Engineer: A histidine sits amid the small and nonpolar side chains of this site on the MarR DNA-binding transcription regulator from Corynebacterium.

The target sequence is: MVENKDRQESSAETVANHSLGGQDGSELAILARDAIRKGVHMMRILHSNAELTINQTSTLNQLKEGPRPMALMAKLSGVSQPSMSQHASALEALGYIQRSRAPEDGRAVILSITDSGREAVDRANEIRNSSLQEFFTMLNAEDRGKLFDGLQILERLAEKAIQRSSA

The starting design, a 65-residue minibinder, is: SEPRDEFLALWRSGQPDAAKKYLASLAFEAFDRAPAGIDDEPSRRLGREVNEVLAEYNRLEANPQ

How do the two meet?

Analyst: All structures and binding effects here are predicted rather than measured. That histidine is the target's His87, and Phe28 and Phe31, on the binder's second helix, both rest against it. On the same helix, Ala24 meets target Leu94, Asp32 hydrogen-bonds to target Asn55, and Ala34 and Pro35 lie against target Val79. The binder's third helix runs past the target's Gln86, Ser89 and Ala93.

Engineer: What happens in the first round, with F31V?

Analyst: Computed binding goes down sharply, and the starting design remains the running best. The binder's Phe31 fits among target Asn55, Val79, Ser83, Met84 and His87, whereas the valine variant has no reliable placement on the target. Valine is still nonpolar, but probably too short to span that patch.

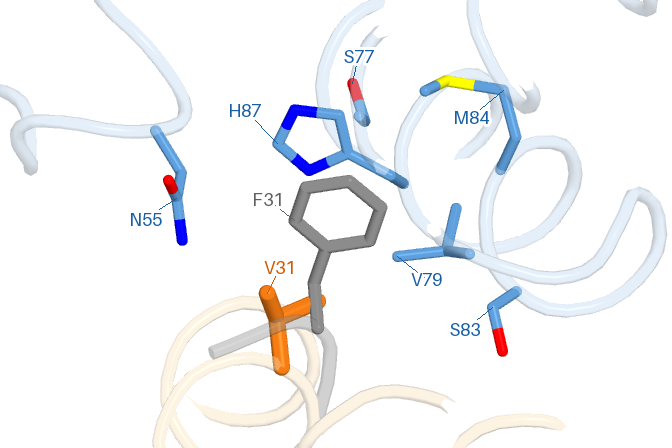
F31V laid onto the earlier design's pose, with the old side chain gray, the new one orange, and target residues including Val79, Met84 and His87 blue. Only one of the repeated predictions is pictured each time, with dashes for its possible hydrogen bonds; the discussion ignores those that don't recur across predictions.

Engineer: What about A24L, earlier in the second helix?

Analyst: It brings a large drop in computed binding, so alanine stays. Binder Ala24 sits against target Leu94, and with leucine there the complex becomes uncertain. The likely reason is that a methyl group fits the gap while a larger side chain holds the helices apart.

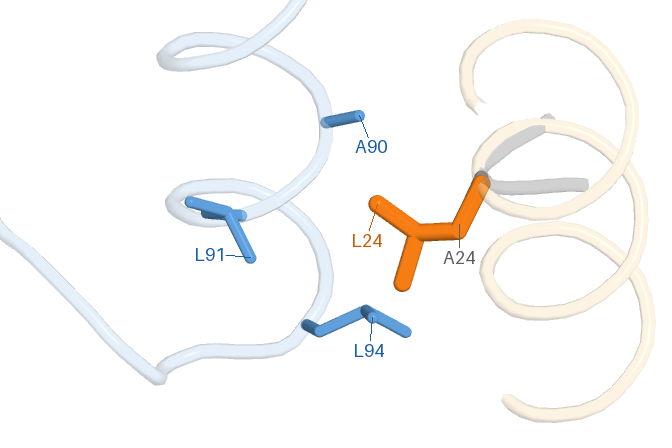
A24L superimposed on the earlier pose, beside target Ala90, Leu91 and Leu94.

Engineer: And G47N, on the third helix?

Analyst: Computed binding goes up, making this the running best. Binder Gly47 hydrogen-bonds through its backbone to target Gln86, while the new asparagine only grazes that residue, so the contacts do not explain the gain. Replacing a flexible glycine may steady the helix.

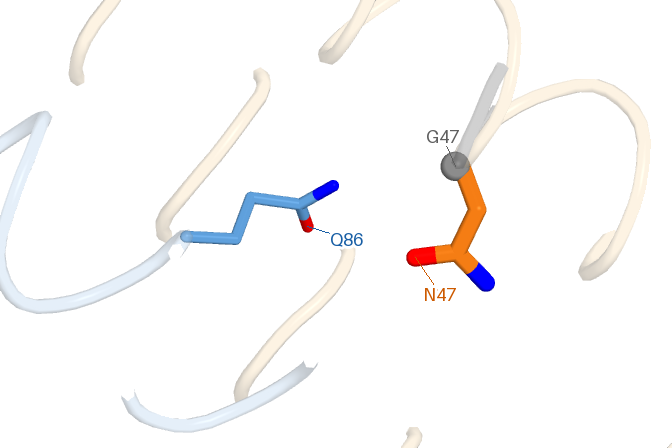
G47N beside target Gln86.

Engineer: With Asn47 carried forward, what does A34I do?

Analyst: Computed binding is about level, and the mutation is not kept. Either side chain at this second-helix position touches target Val79. Nearby, binder Asp32 gains a hydrogen bond to target Thr53 and packing against Asn55, but binder Pro35 loses its contact with Val79. Those shifts may cancel out.

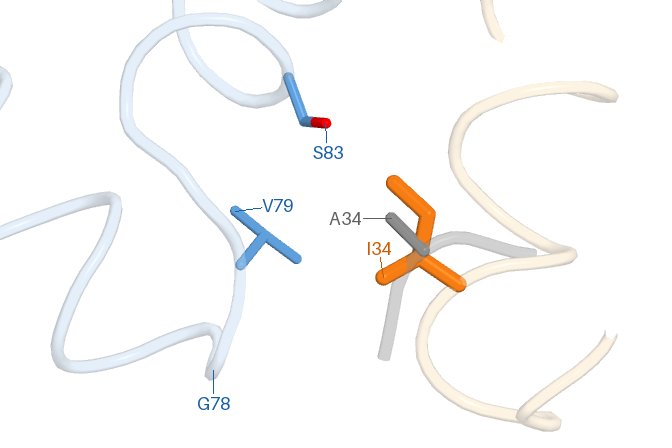
A34I with target Gly78, Val79 and Ser83.

Engineer: How does F28L fare?

Analyst: Computed binding falls far below that of the running best. The binder's Phe28 ring reaches target Gln56, His87, Ala90, Leu91 and Leu94, and no dependable binding mode emerges with leucine. This largely nonpolar surface seems to suit a broad, flat ring better than a smaller, branched side chain.

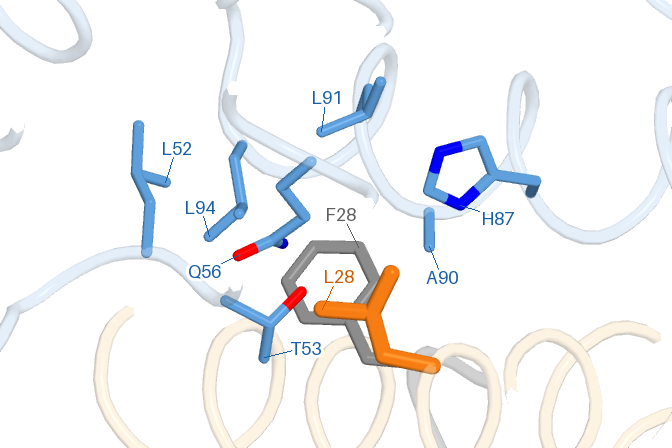
F28L among target residues including Gln56, His87, Ala90, Leu91 and Leu94.

Engineer: What comes of L23I, also on the second helix?

Analyst: A steep fall in computed binding, so leucine is retained. Binder Leu23 only brushes target Ala93, which hardly explains why the isoleucine variant cannot be placed with confidence. Isoleucine branches right next to the backbone, and that may disturb the helix or its packing.

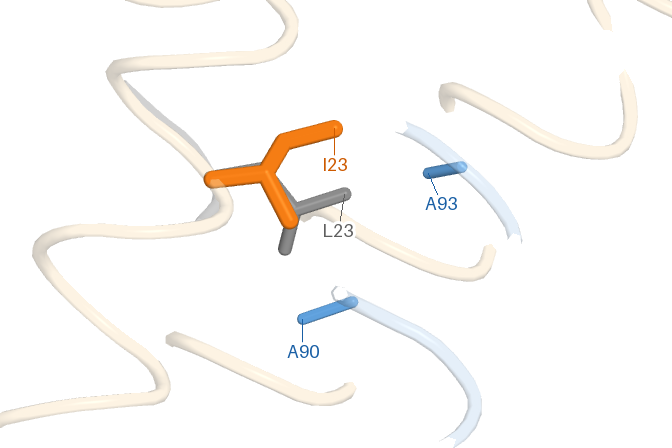
L23I near target Ala90 and Ala93.

Engineer: What does Y57V do on the third helix?

Analyst: It sends computed binding far down and is set aside. Binder Tyr57 lies against target Ala93, and with valine the docking is unresolved. An alanine offers only a methyl group, so its partner probably has to supply the reach, which valine lacks.

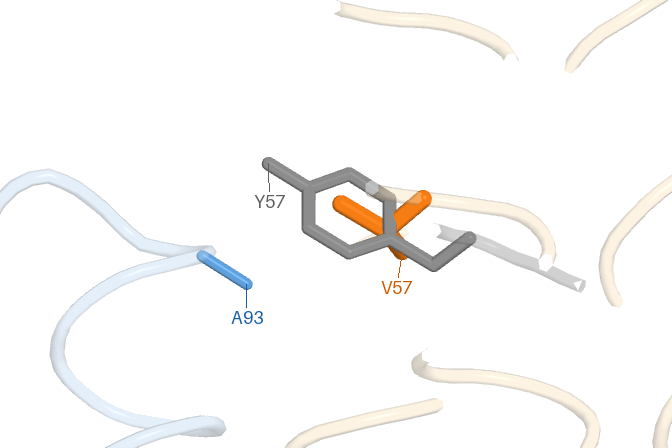
Y57V next to target Ala93.

Engineer: Back at position 31, how does F31E compare with the running best?

Analyst: Computed binding is much lower. The phenylalanine's packing around target Val79, Met84 and His87 gives way to an uncertain complex. Glutamate is longer than valine, but it would bring a charge into a partly nonpolar patch, where shedding its water is presumably costly.

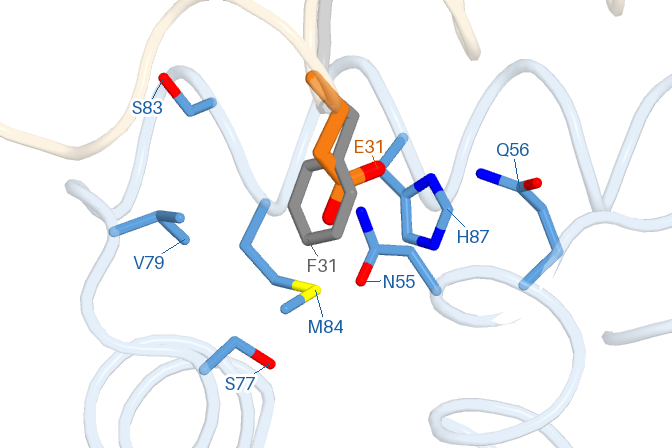
F31E laid onto the earlier pose, with target residues including Asn55, Val79, Met84 and His87.

Engineer: And D32Y, next door?

Analyst: Computed binding goes down by a wide margin, and aspartate stays. Binder Asp32 hydrogen-bonds to target Asn55, while the tyrosine variant finds no convincing position. A compact carboxylate is a good acceptor for an asparagine's amide, and the bulky ring may both lose that pairing and crowd the area.

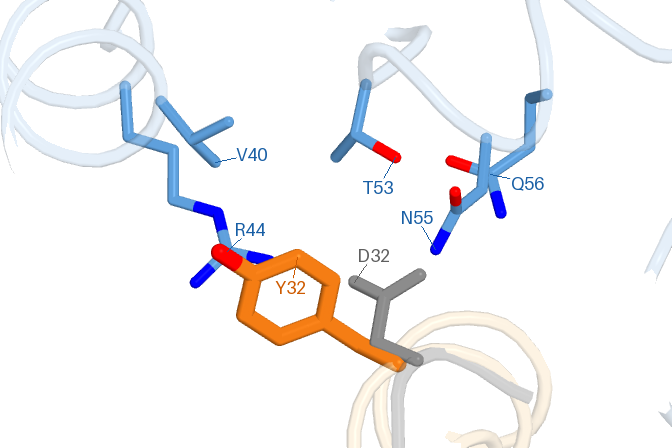
D32Y superimposed on the earlier pose, near target residues including Arg44, Thr53, Asn55 and Gln56.

Engineer: What is the result for L54H?

Analyst: A large loss of computed binding, leaving the running best as it is. In that design, Leu54 on the third helix leans on target Ser89. With histidine, there is no trustworthy arrangement of the two chains. A rigid, polar ring may fit poorly where leucine provides nonpolar packing.

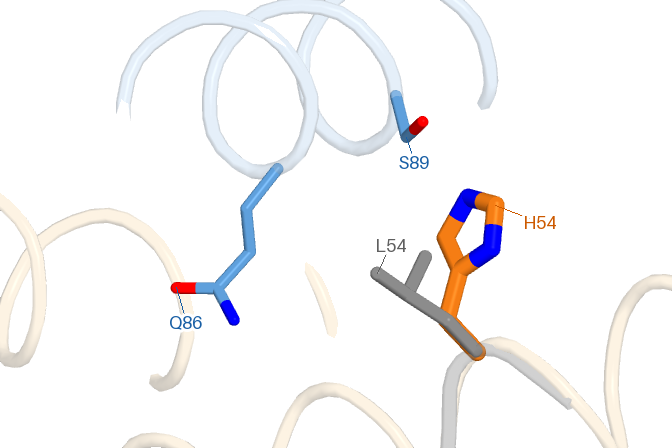
L54H laid onto the earlier pose, beside target Gln86 and Ser89.

Engineer: How about V50S, one turn back along that helix?

Analyst: Computed binding drops heavily, so valine remains. Binder Val50 presses against target Gln86, and the serine variant's position is left in doubt. Even a polar residue like glutamine has a carbon stem, which valine probably covers better than a small hydroxyl side chain can.

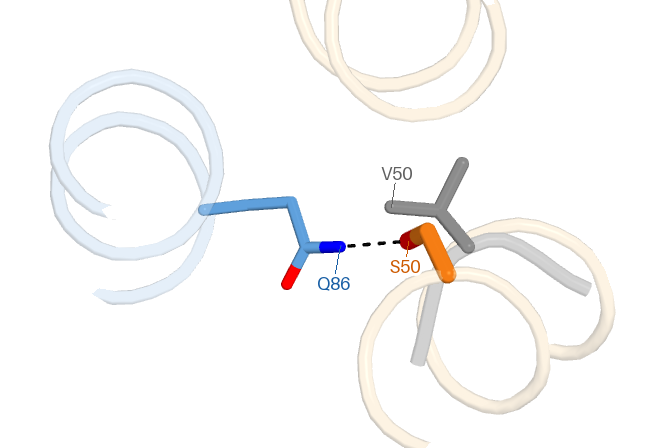
V50S with target Gln86.

Engineer: Returning to position 23, what does L23F do?

Analyst: Computed binding rises, and Phe23 joins Asn47 in the running best. Where leucine only skims target Ala93, phenylalanine settles against Ser89, Ala90 and Ala93. These small target side chains form a shallow surface that a ring can plausibly lie across. Given the isoleucine result, shape and reach appear to matter more here than nonpolar character alone.

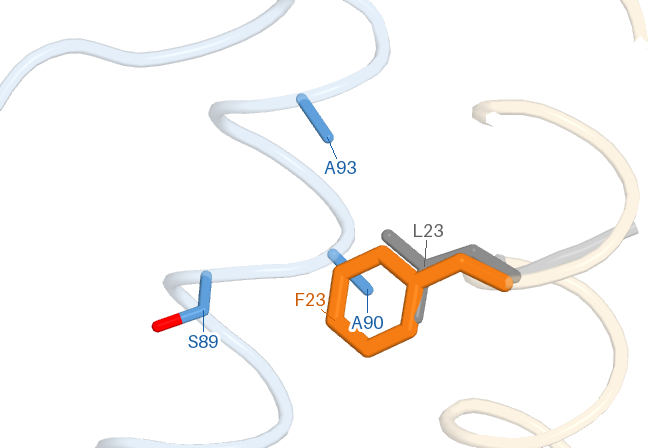
L23F beside target Ser89, Ala90 and Ala93.

Engineer: And P16R, near the start of the second helix?

Analyst: Computed binding is essentially unchanged, and proline stays. Neither residue makes a lasting contact with the target, so the added charge probably has no partner within reach.

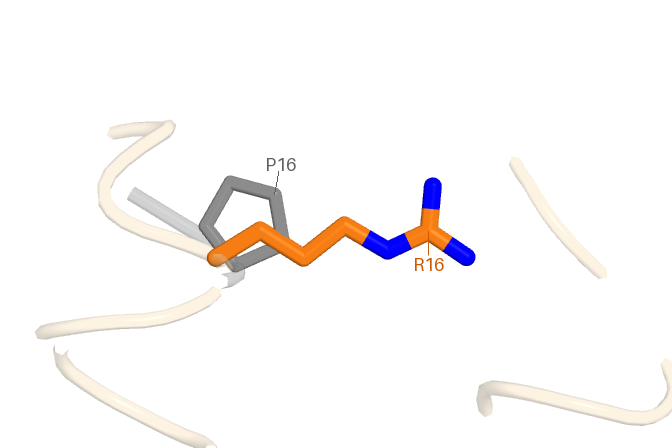
P16R, with no target residue close enough to be drawn.

Engineer: What happens with D32S?

Analyst: Down goes computed binding, and by a lot. The hydrogen bond from binder Asp32 to target Asn55 is replaced by no clear binding mode at all. Serine is small, so crowding cannot account for both this result and the tyrosine one. Together they suggest that aspartate's charge or hydrogen-bonding geometry is what counts, and it is kept.

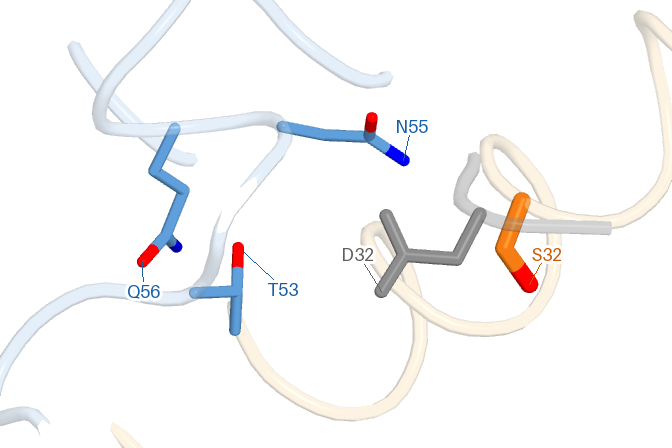
D32S with target Thr53, Asn55 and Gln56.

Engineer: How does the round with K20E turn out?

Analyst: Computed binding declines steeply, and the mutation is dropped. In the running best, Lys20 on the second helix touches target Ala93, but the glutamate variant cannot be docked reliably. Lysine's long carbon chain may provide packing that glutamate cannot. The charge reversal could also matter, though the contact shows no charged partner.

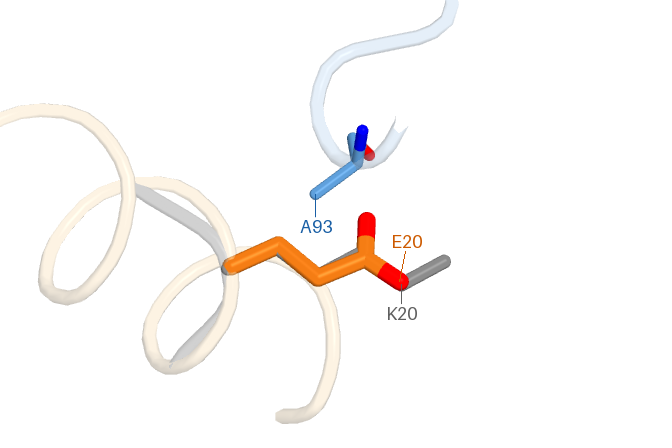
K20E superimposed on the earlier pose, near target Ala93.

Engineer: What about P35R, at the far end of that helix?

Analyst: It takes computed binding up, and Arg35 enters the running best. Proline contacts only target Val79. Arginine keeps that contact, lies along target Ser77, and hydrogen-bonds to both Asn55 and the Ser77 backbone, although binder Ala34 loses touch with Val79. A long stem tipped with hydrogen-bond donors seems well matched to this mix of nonpolar surface and polar groups.

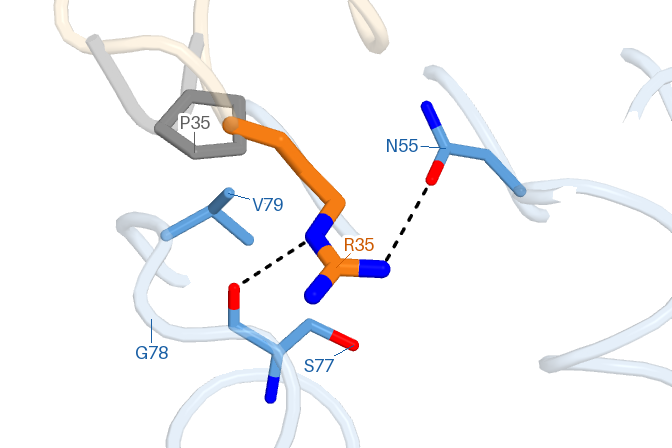
P35R with target Asn55, Ser77, Gly78 and Val79.

Engineer: On that background, what does F31A do?

Analyst: Computed binding goes down a long way, so phenylalanine stays. Alanine still touches target His87 but gives up Asn55, Val79, Ser83 and Met84. Binder Arg35 also trades its hydrogen bond to Asn55 for simple packing. As with valine and glutamate, the likely problem is that the replacement cannot fill the space the ring occupies.

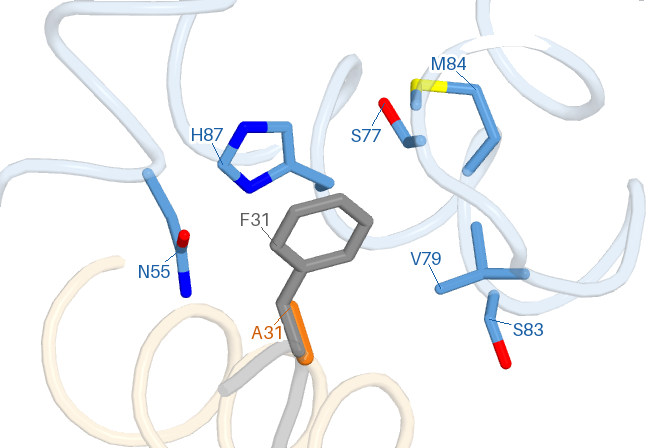
F31A among target Asn55, Ser77, Val79, Ser83, Met84 and His87.

Engineer: Which design is best overall?

Analyst: The one carrying G47N+L23F+P35R. Its computed binding is far above that of the start, and its interface is predicted with confidence.

Its sequence is: SEPRDEFLALWRSGQPDAAKKYFASLAFEAFDRARAGIDDEPSRRLNREVNEVLAEYNRLEANPQ

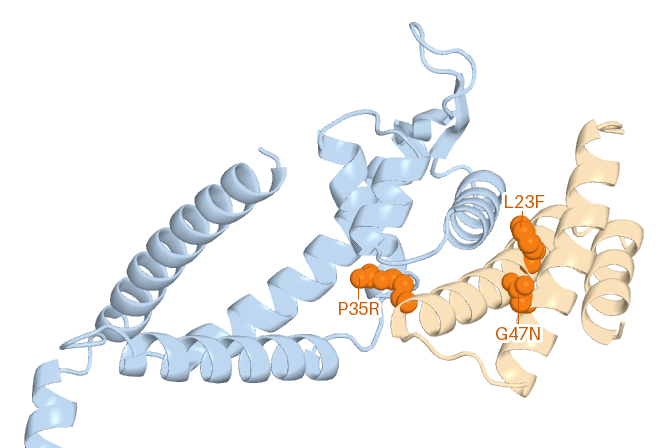
The whole final complex, with the target pale blue, the binder pale orange, and the side chains from G47N+L23F+P35R as orange spheres.

Engineer: So what does this target want from a binder?

Analyst: The predictions favor aromatic rings along the binder's second helix. Phe28 and Phe31 flank target His87, with Phe28 extending toward Leu91 and Leu94, and Phe31 toward Val79 and Met84. Binder Phe23 covers target Ser89, Ala90 and Ala93. Beside the rings, the preference is for a small Ala24 against target Leu94 and a long Lys20 against Ala93. At the polar end, binder Asp32 and Arg35 both hydrogen-bond to target Asn55, and the arginine also reaches the Ser77 backbone.

On the third helix, the predictions favor keeping Val50, Leu54 and Tyr57 against target Gln86, Ser89 and Ala93, respectively. Binder Asn47 and Asn51 both hydrogen-bond to Gln86 in the final model, though the Asn47 bond is absent when that mutation first appears, and no round tests Asn51.

For predicted binding, the changes to avoid are shrinking the rings at 28, 31 or 57, putting glutamate at 20 or 31, enlarging Ala24 to leucine, using isoleucine at 23, giving up the carboxylate at 32, and swapping the nonpolar side chains at 50 or 54 for polar ones.